Engineer: The target is a bacterial DUF1330 domain-containing protein, or possibly one domain of it.

Target sequence: MNQAKVFIVNSTSEADYKVYFVNFESDQKNHQLIAGGKLVKSKSEANVKVFMAKFSSDADIKIMRKNFPK

Starting nanobody: EVQLVESGGGVVQPGGSLRLSCAASGFTFSSYSMSWVRQAPGKGPEWVSSIDRSGGSSLYADSVKGRFTISRDNSKNTLYLQMNSLRPEDTALYYCARDKNSYSYDNFSVSSQGTLVTVSS

The predicted pose of the binder on its target:
């Protein structure tokens, strides 16, 4: 699969995944789905849309900030 | 039911020490990172420290580095905060929390009473 091209959306209904930042590597979950990818500036460029979850219990992906697409 | 019960708070003079404990029940303690958060009178919550699920890595707010030590004993389902060289500005209600990160000022998903630390001459 190609590198993730990630766009951050403002609603869960638009998102493919809900994402939560974690402090420790051992707390990461499903982070390979977006780690090492790129942030893109438009939905049309994105192959993955994410919503930044408020609570860890809501998240599909838990990722360290250093691994989050830039 | 997830429960976190803090203890060990009290009144100490500046330069003193206290050790806080947080007893956990209702979940698999060893599967979660844990944090200490404090709330001073009239202020919002402030993240203090976090420790990973194994106890092998820890993080501290700049305001407490070198003075506070977070630790955990997974066999006893207990989180600790050793507080040394206490200052009046450390006066606050201290809470433990599951899964809280250092990147956001956050809402606890678990309600607890906290333990009060007062540093006063």
């Amino acid at each position: 699969m190609n590198q993730a091209k990630v766009f951050i959306v403002n609603s869960t209904s638009e998102a493919d995944y809900k994402v939560y930042f974690v402090n420790f590597e051992s707390d990461q979950k499903n982070h390979q789905l977006i780690a090492g990818g790129k942030l893109v500036k438009s939905k049309s460029e994105a192959n993955v849309k994410v919503f930044m979850a408020k609570f860890s219990s809501d998240a599909d992906i838990k990722i360290m900030r250093k691994n989050f697409p830039k | 039911e997830v429960q976190l019960v803090e203890s060990g708070g009290g009144v100490v003079q500046p330069g003193g020490s206290l050790r806080l404990s947080c007893a956990a029940s209702g979940f698999t303690f060893s599967s979660y990172s844990m944090s200490w958060v404090r709330q001073a009178p009239g202020k919002g919550p402030e993240w203090v420290s976090s420790i990973d699920r194994s106890g092998g890595s820890s993080l501290y707010a700049d305001s407490v580095k070198g003075r506070f030590t977070i630790s955990r004993d997974n066999s006893k389902n207990t989180l600790y905060l050793q507080m040394n060289s206490l200052r009046p500005e450390d006066t606050a209600l201290y809470y433990c929390a599951r899964d809280k990160n250092s990147y956001s000022y956050d809402n606890f998903s678990v309600s607890s009473q906290g333990t009060l630390v007062t540093v006063s001459s």

Where is the site?

Analyst: It covers target Tyr20 and Phe21 on a strand, Val22, Asn23, Phe24, Lys54 and Phe55 in loops, and Ser26, Asp27, Ser56 and Arg65 in helices. Numbering is sequential along each chain, with no antibody scheme. All structures and outcomes here are computed, and none has been checked by experiment.

Engineer: How does the first candidate, D52N/N101D/N107D, fare?

Analyst: The start has no reliable pose, so the original contacts are unknown. This candidate is a poorer predicted binder. Its placement is also uncertain, leaving no contacts to explain why.

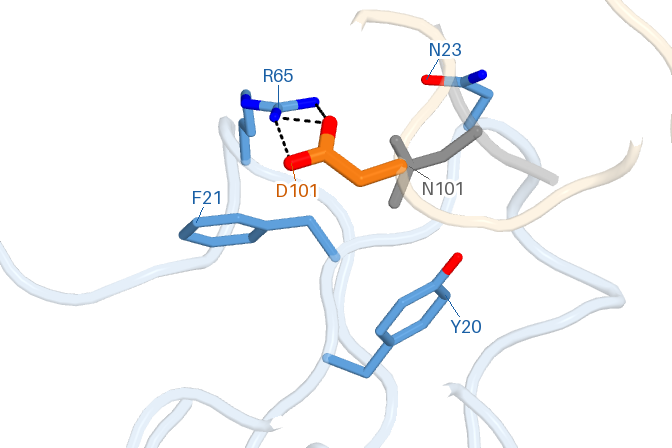
N101D with target Tyr20, Phe21, Asn23 and Arg65; in close-ups the old side chain is gray, the new one orange and target residues blue. Throughout, dashed lines are the polar contacts of just the one model drawn; some don't hold up in repeat predictions, and the text doesn't count them.

Engineer: What about D52H alone?

Analyst: Binder Asp52 has no known partners yet. Histidine is predicted to be deleterious, again without a dependable pose to interpret.

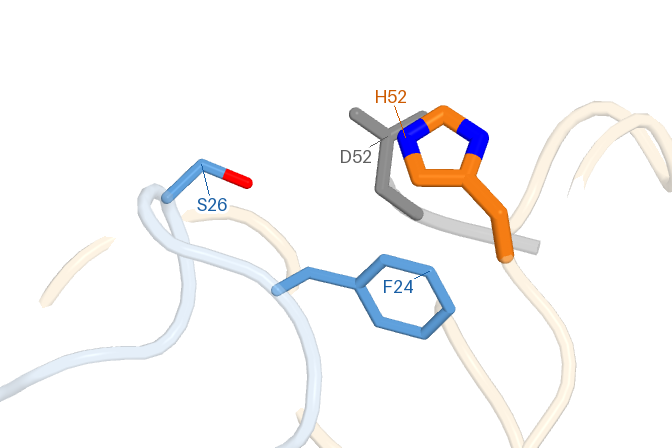
D52H with target Phe24 and Ser26.

Engineer: And a larger ring, D52W?

Analyst: Replacing the same aspartate, it gives a poorer predicted binder than the start. The pose remains unsettled, so the cause is unclear.

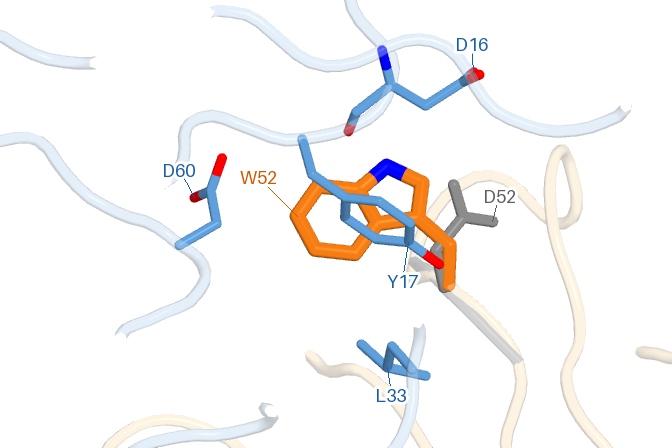
D52W with target Asp16, Tyr17, Leu33 and Asp60, the old binder overlaid on the new pose.

Engineer: What does S57W/K100V/N107W do?

Analyst: None of the three old residues can be placed against the target. This is a better predicted binder and becomes the running best. Binder Trp57 rests against target Phe24, binder Val100 grazes target Tyr20 and Asn23, and binder Trp107 finds no consistent partner. Aromatic packing may help, but no single swap can take the credit.

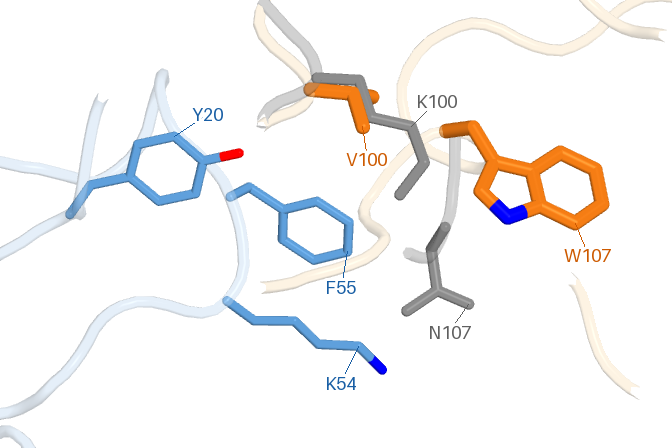
N107W and K100V with target Tyr20, Lys54 and Phe55.

Engineer: Suppose W107N restores the asparagine?

Analyst: It removes that partnerless tryptophan. The result is a far better predicted binder, so the running best now carries just S57W/K100V. Binder Asn107 lies against target Phe55. Binder Tyr103 gains packing with target Val22, and binder Ser104 a hydrogen bond to the target Lys54 backbone, while binder Asp99 and Asn101 lose bonds to target Ser56 and Tyr20, respectively. The compact amide probably lets the loop seat differently.

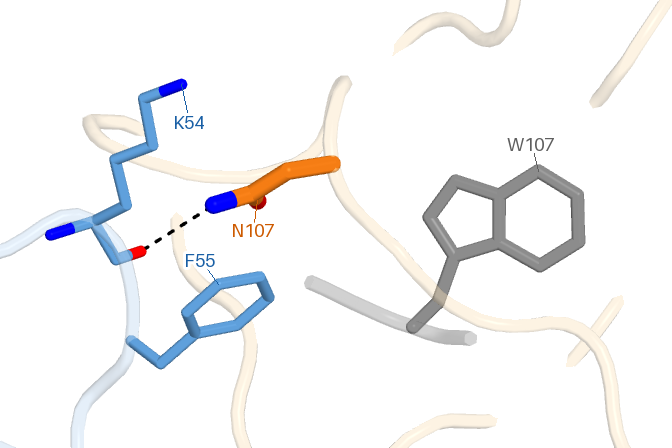
W107N with target Lys54 and Phe55, the old binder overlaid on the new pose.

Engineer: S102T adds a methyl group. What follows?

Analyst: Binder Ser102 hydrogen-bonds to target Asn23 through both backbone and side chain. The swap is predicted to be strongly deleterious. Threonine only brushes that asparagine. Despite new hydrogen bonds elsewhere, binder Arg53, Tyr103 and Ser104 lose packing with target Ser26, Val22 and Tyr20, respectively. The branch may crowd a closely fitted loop.

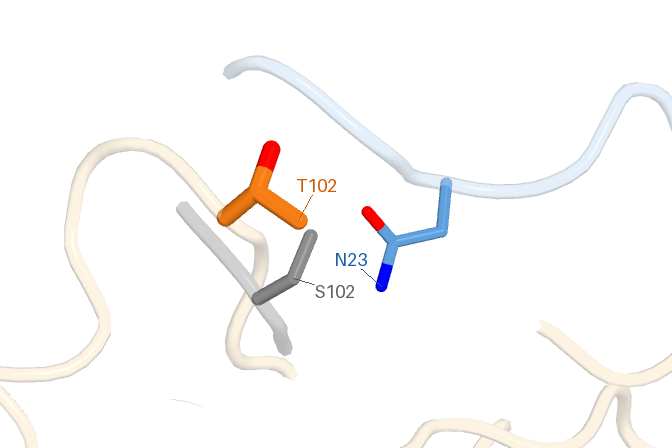
S102T with target Asn23.

Engineer: How about W57S/N101P/Y103P?

Analyst: Binder Trp57 meets target Phe24, binder Asn101 bonds to the target Phe21 backbone, and binder Tyr103 spans target Phe21, Val22, Asn23 and Arg65. This candidate is a much poorer predicted binder. The serine still touches target Phe24, but binder Pro101 offers only packing, and binder Pro103 reaches only target Arg65. Proline donates no hydrogen bond and may reshape the loop, though the swaps' effects can't be separated.

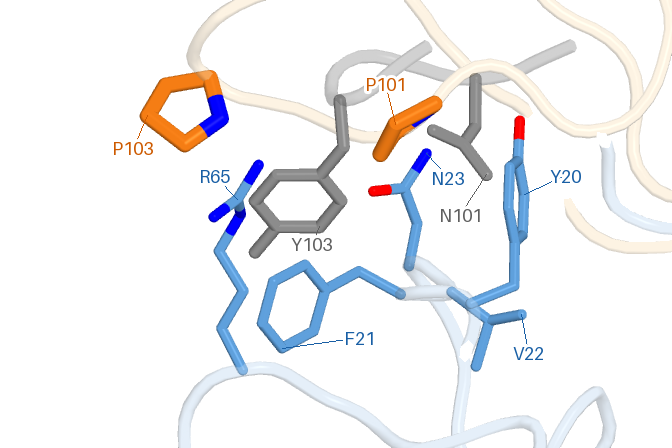
N101P and Y103P with target Tyr20, Phe21, Val22, Asn23 and Arg65.

Engineer: What happens with S33G?

Analyst: Binder Ser33 sits against target Phe24 and hydrogen-bonds to target Asp27. Glycine makes a far poorer predicted binder, with no trustworthy pose. Losing the hydroxyl that pairs with the carboxylate is a plausible cause.

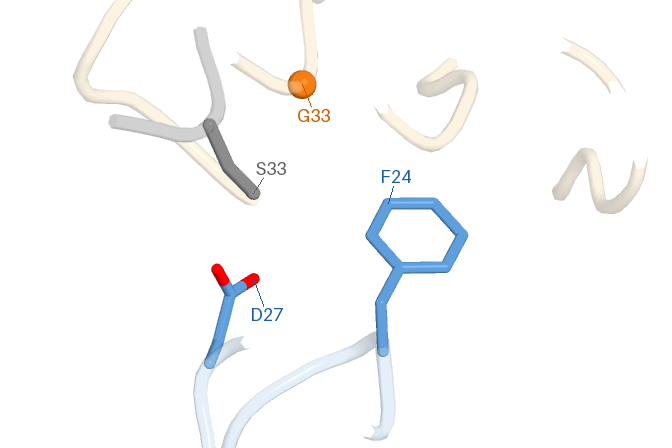
S33G with target Phe24 and Asp27.

Engineer: And a positive charge there, S33K?

Analyst: The same serine contacts are at stake. Lysine is predicted to be strongly deleterious, and the placement becomes uncertain. Although its charge complements target Asp27, it is probably too long for the space.

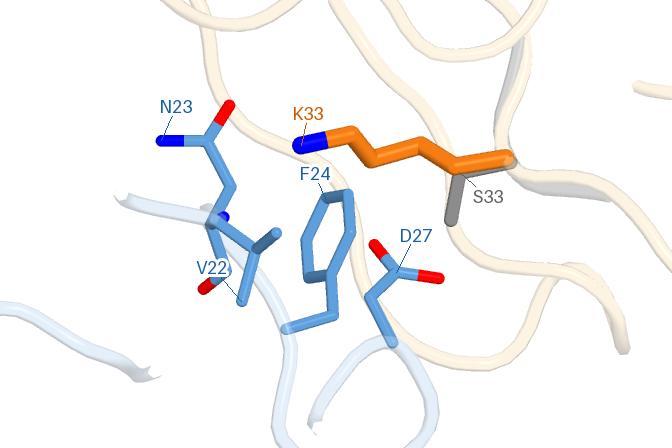
S33K with target Val22, Asn23, Phe24 and Asp27, overlaid on the earlier design's pose.

Engineer: What does N101D do by itself?

Analyst: Binder Asn101 hydrogen-bonds to the backbone of target Phe21. With aspartate, the design is a much poorer predicted binder. It touches that phenylalanine and forms a salt bridge with target Arg65, but the backbone bond goes, as does binder Tyr103's packing with target Phe21 and Val22. The amide's hydrogen donor seems to matter more than a charge pair.

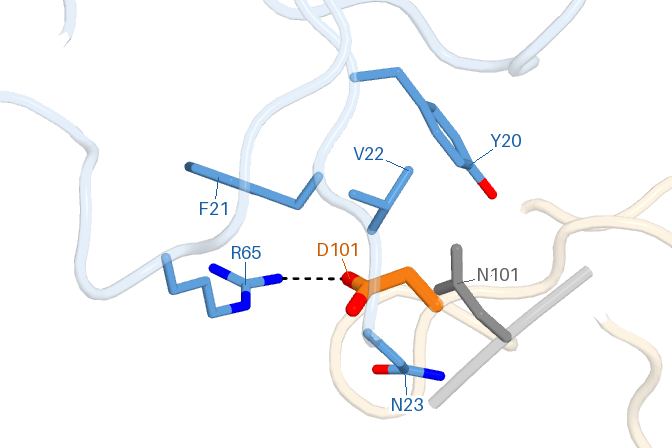
N101D with target Tyr20, Phe21, Val22, Asn23 and Arg65.

Engineer: How does R53Q compare?

Analyst: Binder Arg53 leans on target Ser26, bonds to its backbone and forms a salt bridge with target Asp27. The swap is predicted to be beneficial and joins the running best. Glutamine keeps only the backbone bond. Binder Asp99 regains its bond to target Ser56, while binder Ser104 loses its bond to target Lys54. These contacts don't clearly explain the gain; perhaps the salt bridge fails to repay the cost of stripping water from arginine.

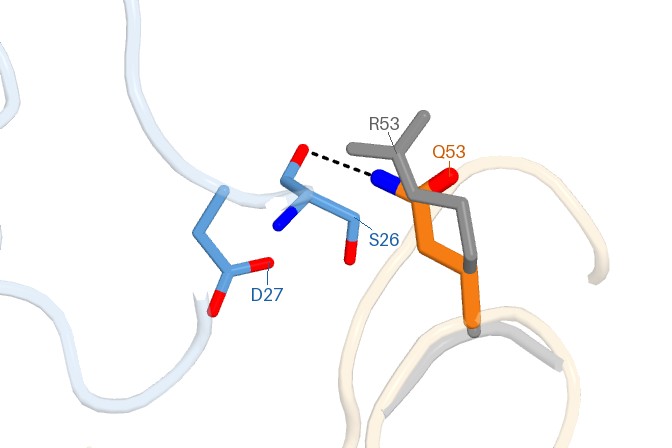
R53Q with target Ser26 and Asp27.

Engineer: What about L59Q?

Analyst: Binder Leu59 lies against target Asn23 and Phe24. Glutamine yields a poorer predicted binder, although it keeps both contacts and adds a hydrogen bond to the asparagine. A nonpolar side chain may be better suited to the neighboring ring.

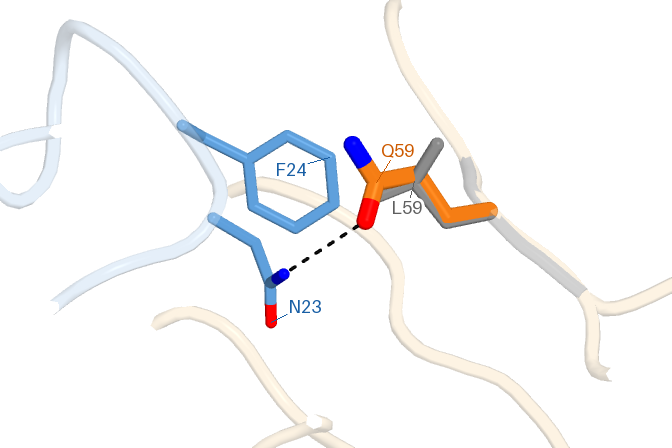
L59Q with target Asn23 and Phe24.

Engineer: And lengthening an amide with N107Q?

Analyst: In the running best, binder Asn107 touches target Lys54 and Phe55 and bonds to the lysine's backbone. This swap is predicted to be deleterious. Only the phenylalanine contact survives, suggesting that the extra methylene carries the amide out of position.

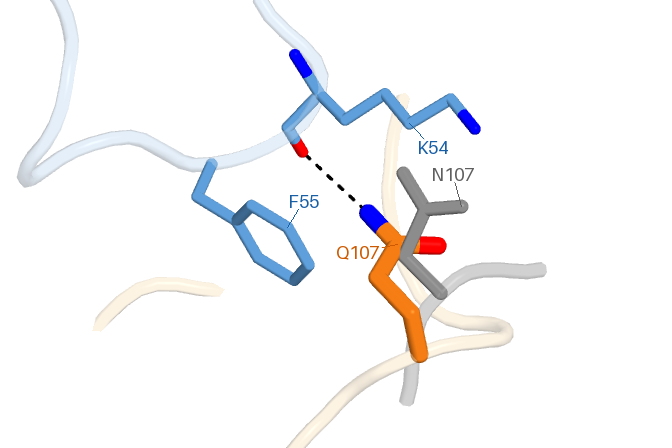
N107Q with target Lys54 and Phe55.

Engineer: What comes of S58T?

Analyst: Binder Ser58 just skims target Phe24. The swap is predicted to be neutral and isn't carried forward. Threonine's contact is equally light, so this position probably contributes little directly.

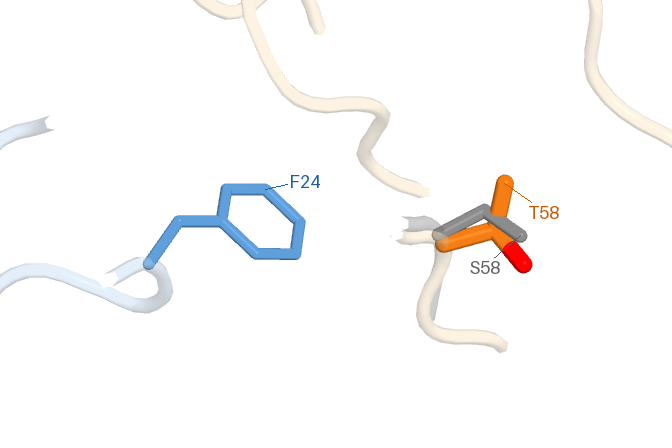
S58T with target Phe24.

Engineer: How does S50N/S58I/N107Q fare?

Analyst: Binder Ser50 packs against target Phe24, which binder Ser58 skims, and binder Asn107 engages target Lys54 and Phe55. The candidate is a far poorer predicted binder and has no reliable pose. N107Q alone costs less, so the other swaps likely add harm, but their shares are unknown.

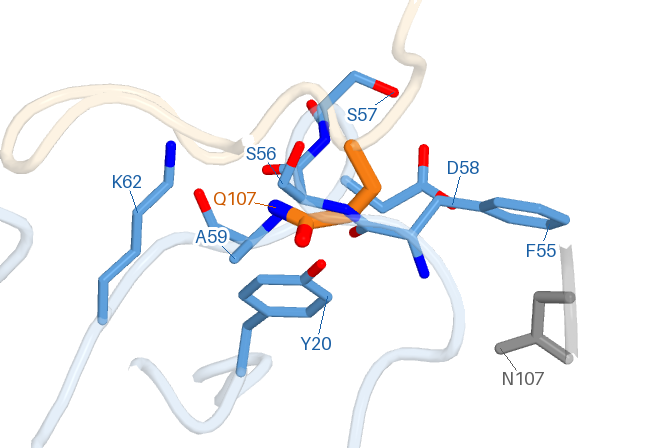
N107Q with target Tyr20, Phe55, Ser56 and nearby residues, overlaid on the earlier design's pose.

Engineer: And S33F?

Analyst: Binder Ser33 still contacts target Phe24 and Asp27. Phenylalanine is predicted to be strongly deleterious, leaving no dependable placement. Together with glycine and lysine, it suggests that this position needs both small size and a hydroxyl.

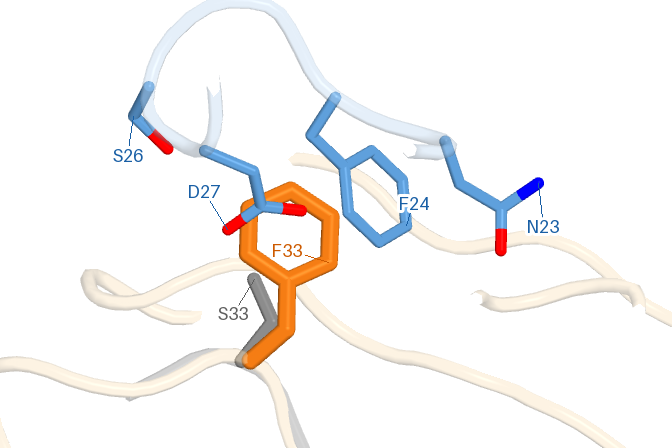
S33F with target Asn23, Phe24, Ser26 and Asp27, overlaid on the earlier design's pose.

Engineer: Which candidate ranks highest overall?

Analyst: The one carrying R53Q/S57W/K100V. It is a far better predicted binder than the start, with moderate confidence in its modelled interface.

Its sequence: EVQLVESGGGVVQPGGSLRLSCAASGFTFSSYSMSWVRQAPGKGPEWVSSIDQSGGWSLYADSVKGRFTISRDNSKNTLYLQMNSLRPEDTALYYCARDVNSYSYDNFSVSSQGTLVTVSS

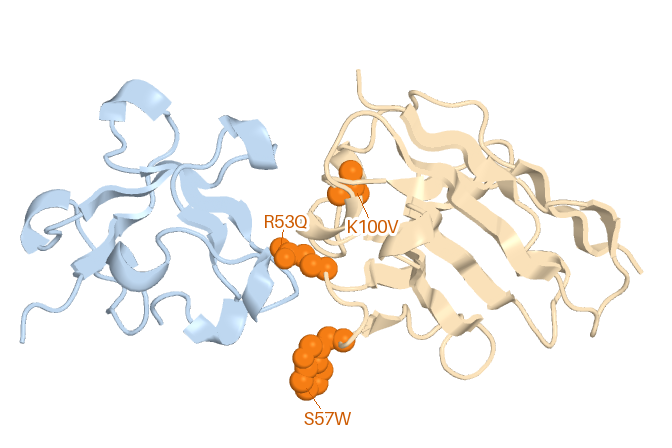
The whole final complex, with the target pale blue, the binder pale orange and the side chains changed by R53Q/S57W/K100V as orange spheres.

Engineer: So what does this target want from a binder?

Analyst: The predictions favor surrounding target Phe24 with binder Ser33, Ser50, Asp52, Trp57 and Leu59. Position 33 calls for a small hydroxyl-bearing side chain that reaches target Asp27, and 59 for a nonpolar one. The tryptophan's own contribution is never isolated.

They also favor neutral amides that bond to the target backbone: binder Gln53, Asn101 and Asn107 meet target Ser26, Phe21 and Lys54, respectively. Unbranched binder Ser102 pairs with target Asn23, binder Asp99 and Ser104 engage target Tyr20, and binder Tyr103 supplies a broad aromatic surface.

They argue against glycine or bulk at binder position 33, rings at 52, an acid at 101, branching at 102, larger side chains at 107 and, less certainly, prolines at 101 and 103. Here, an added salt bridge or hydrogen bond doesn't by itself make a better predicted binder.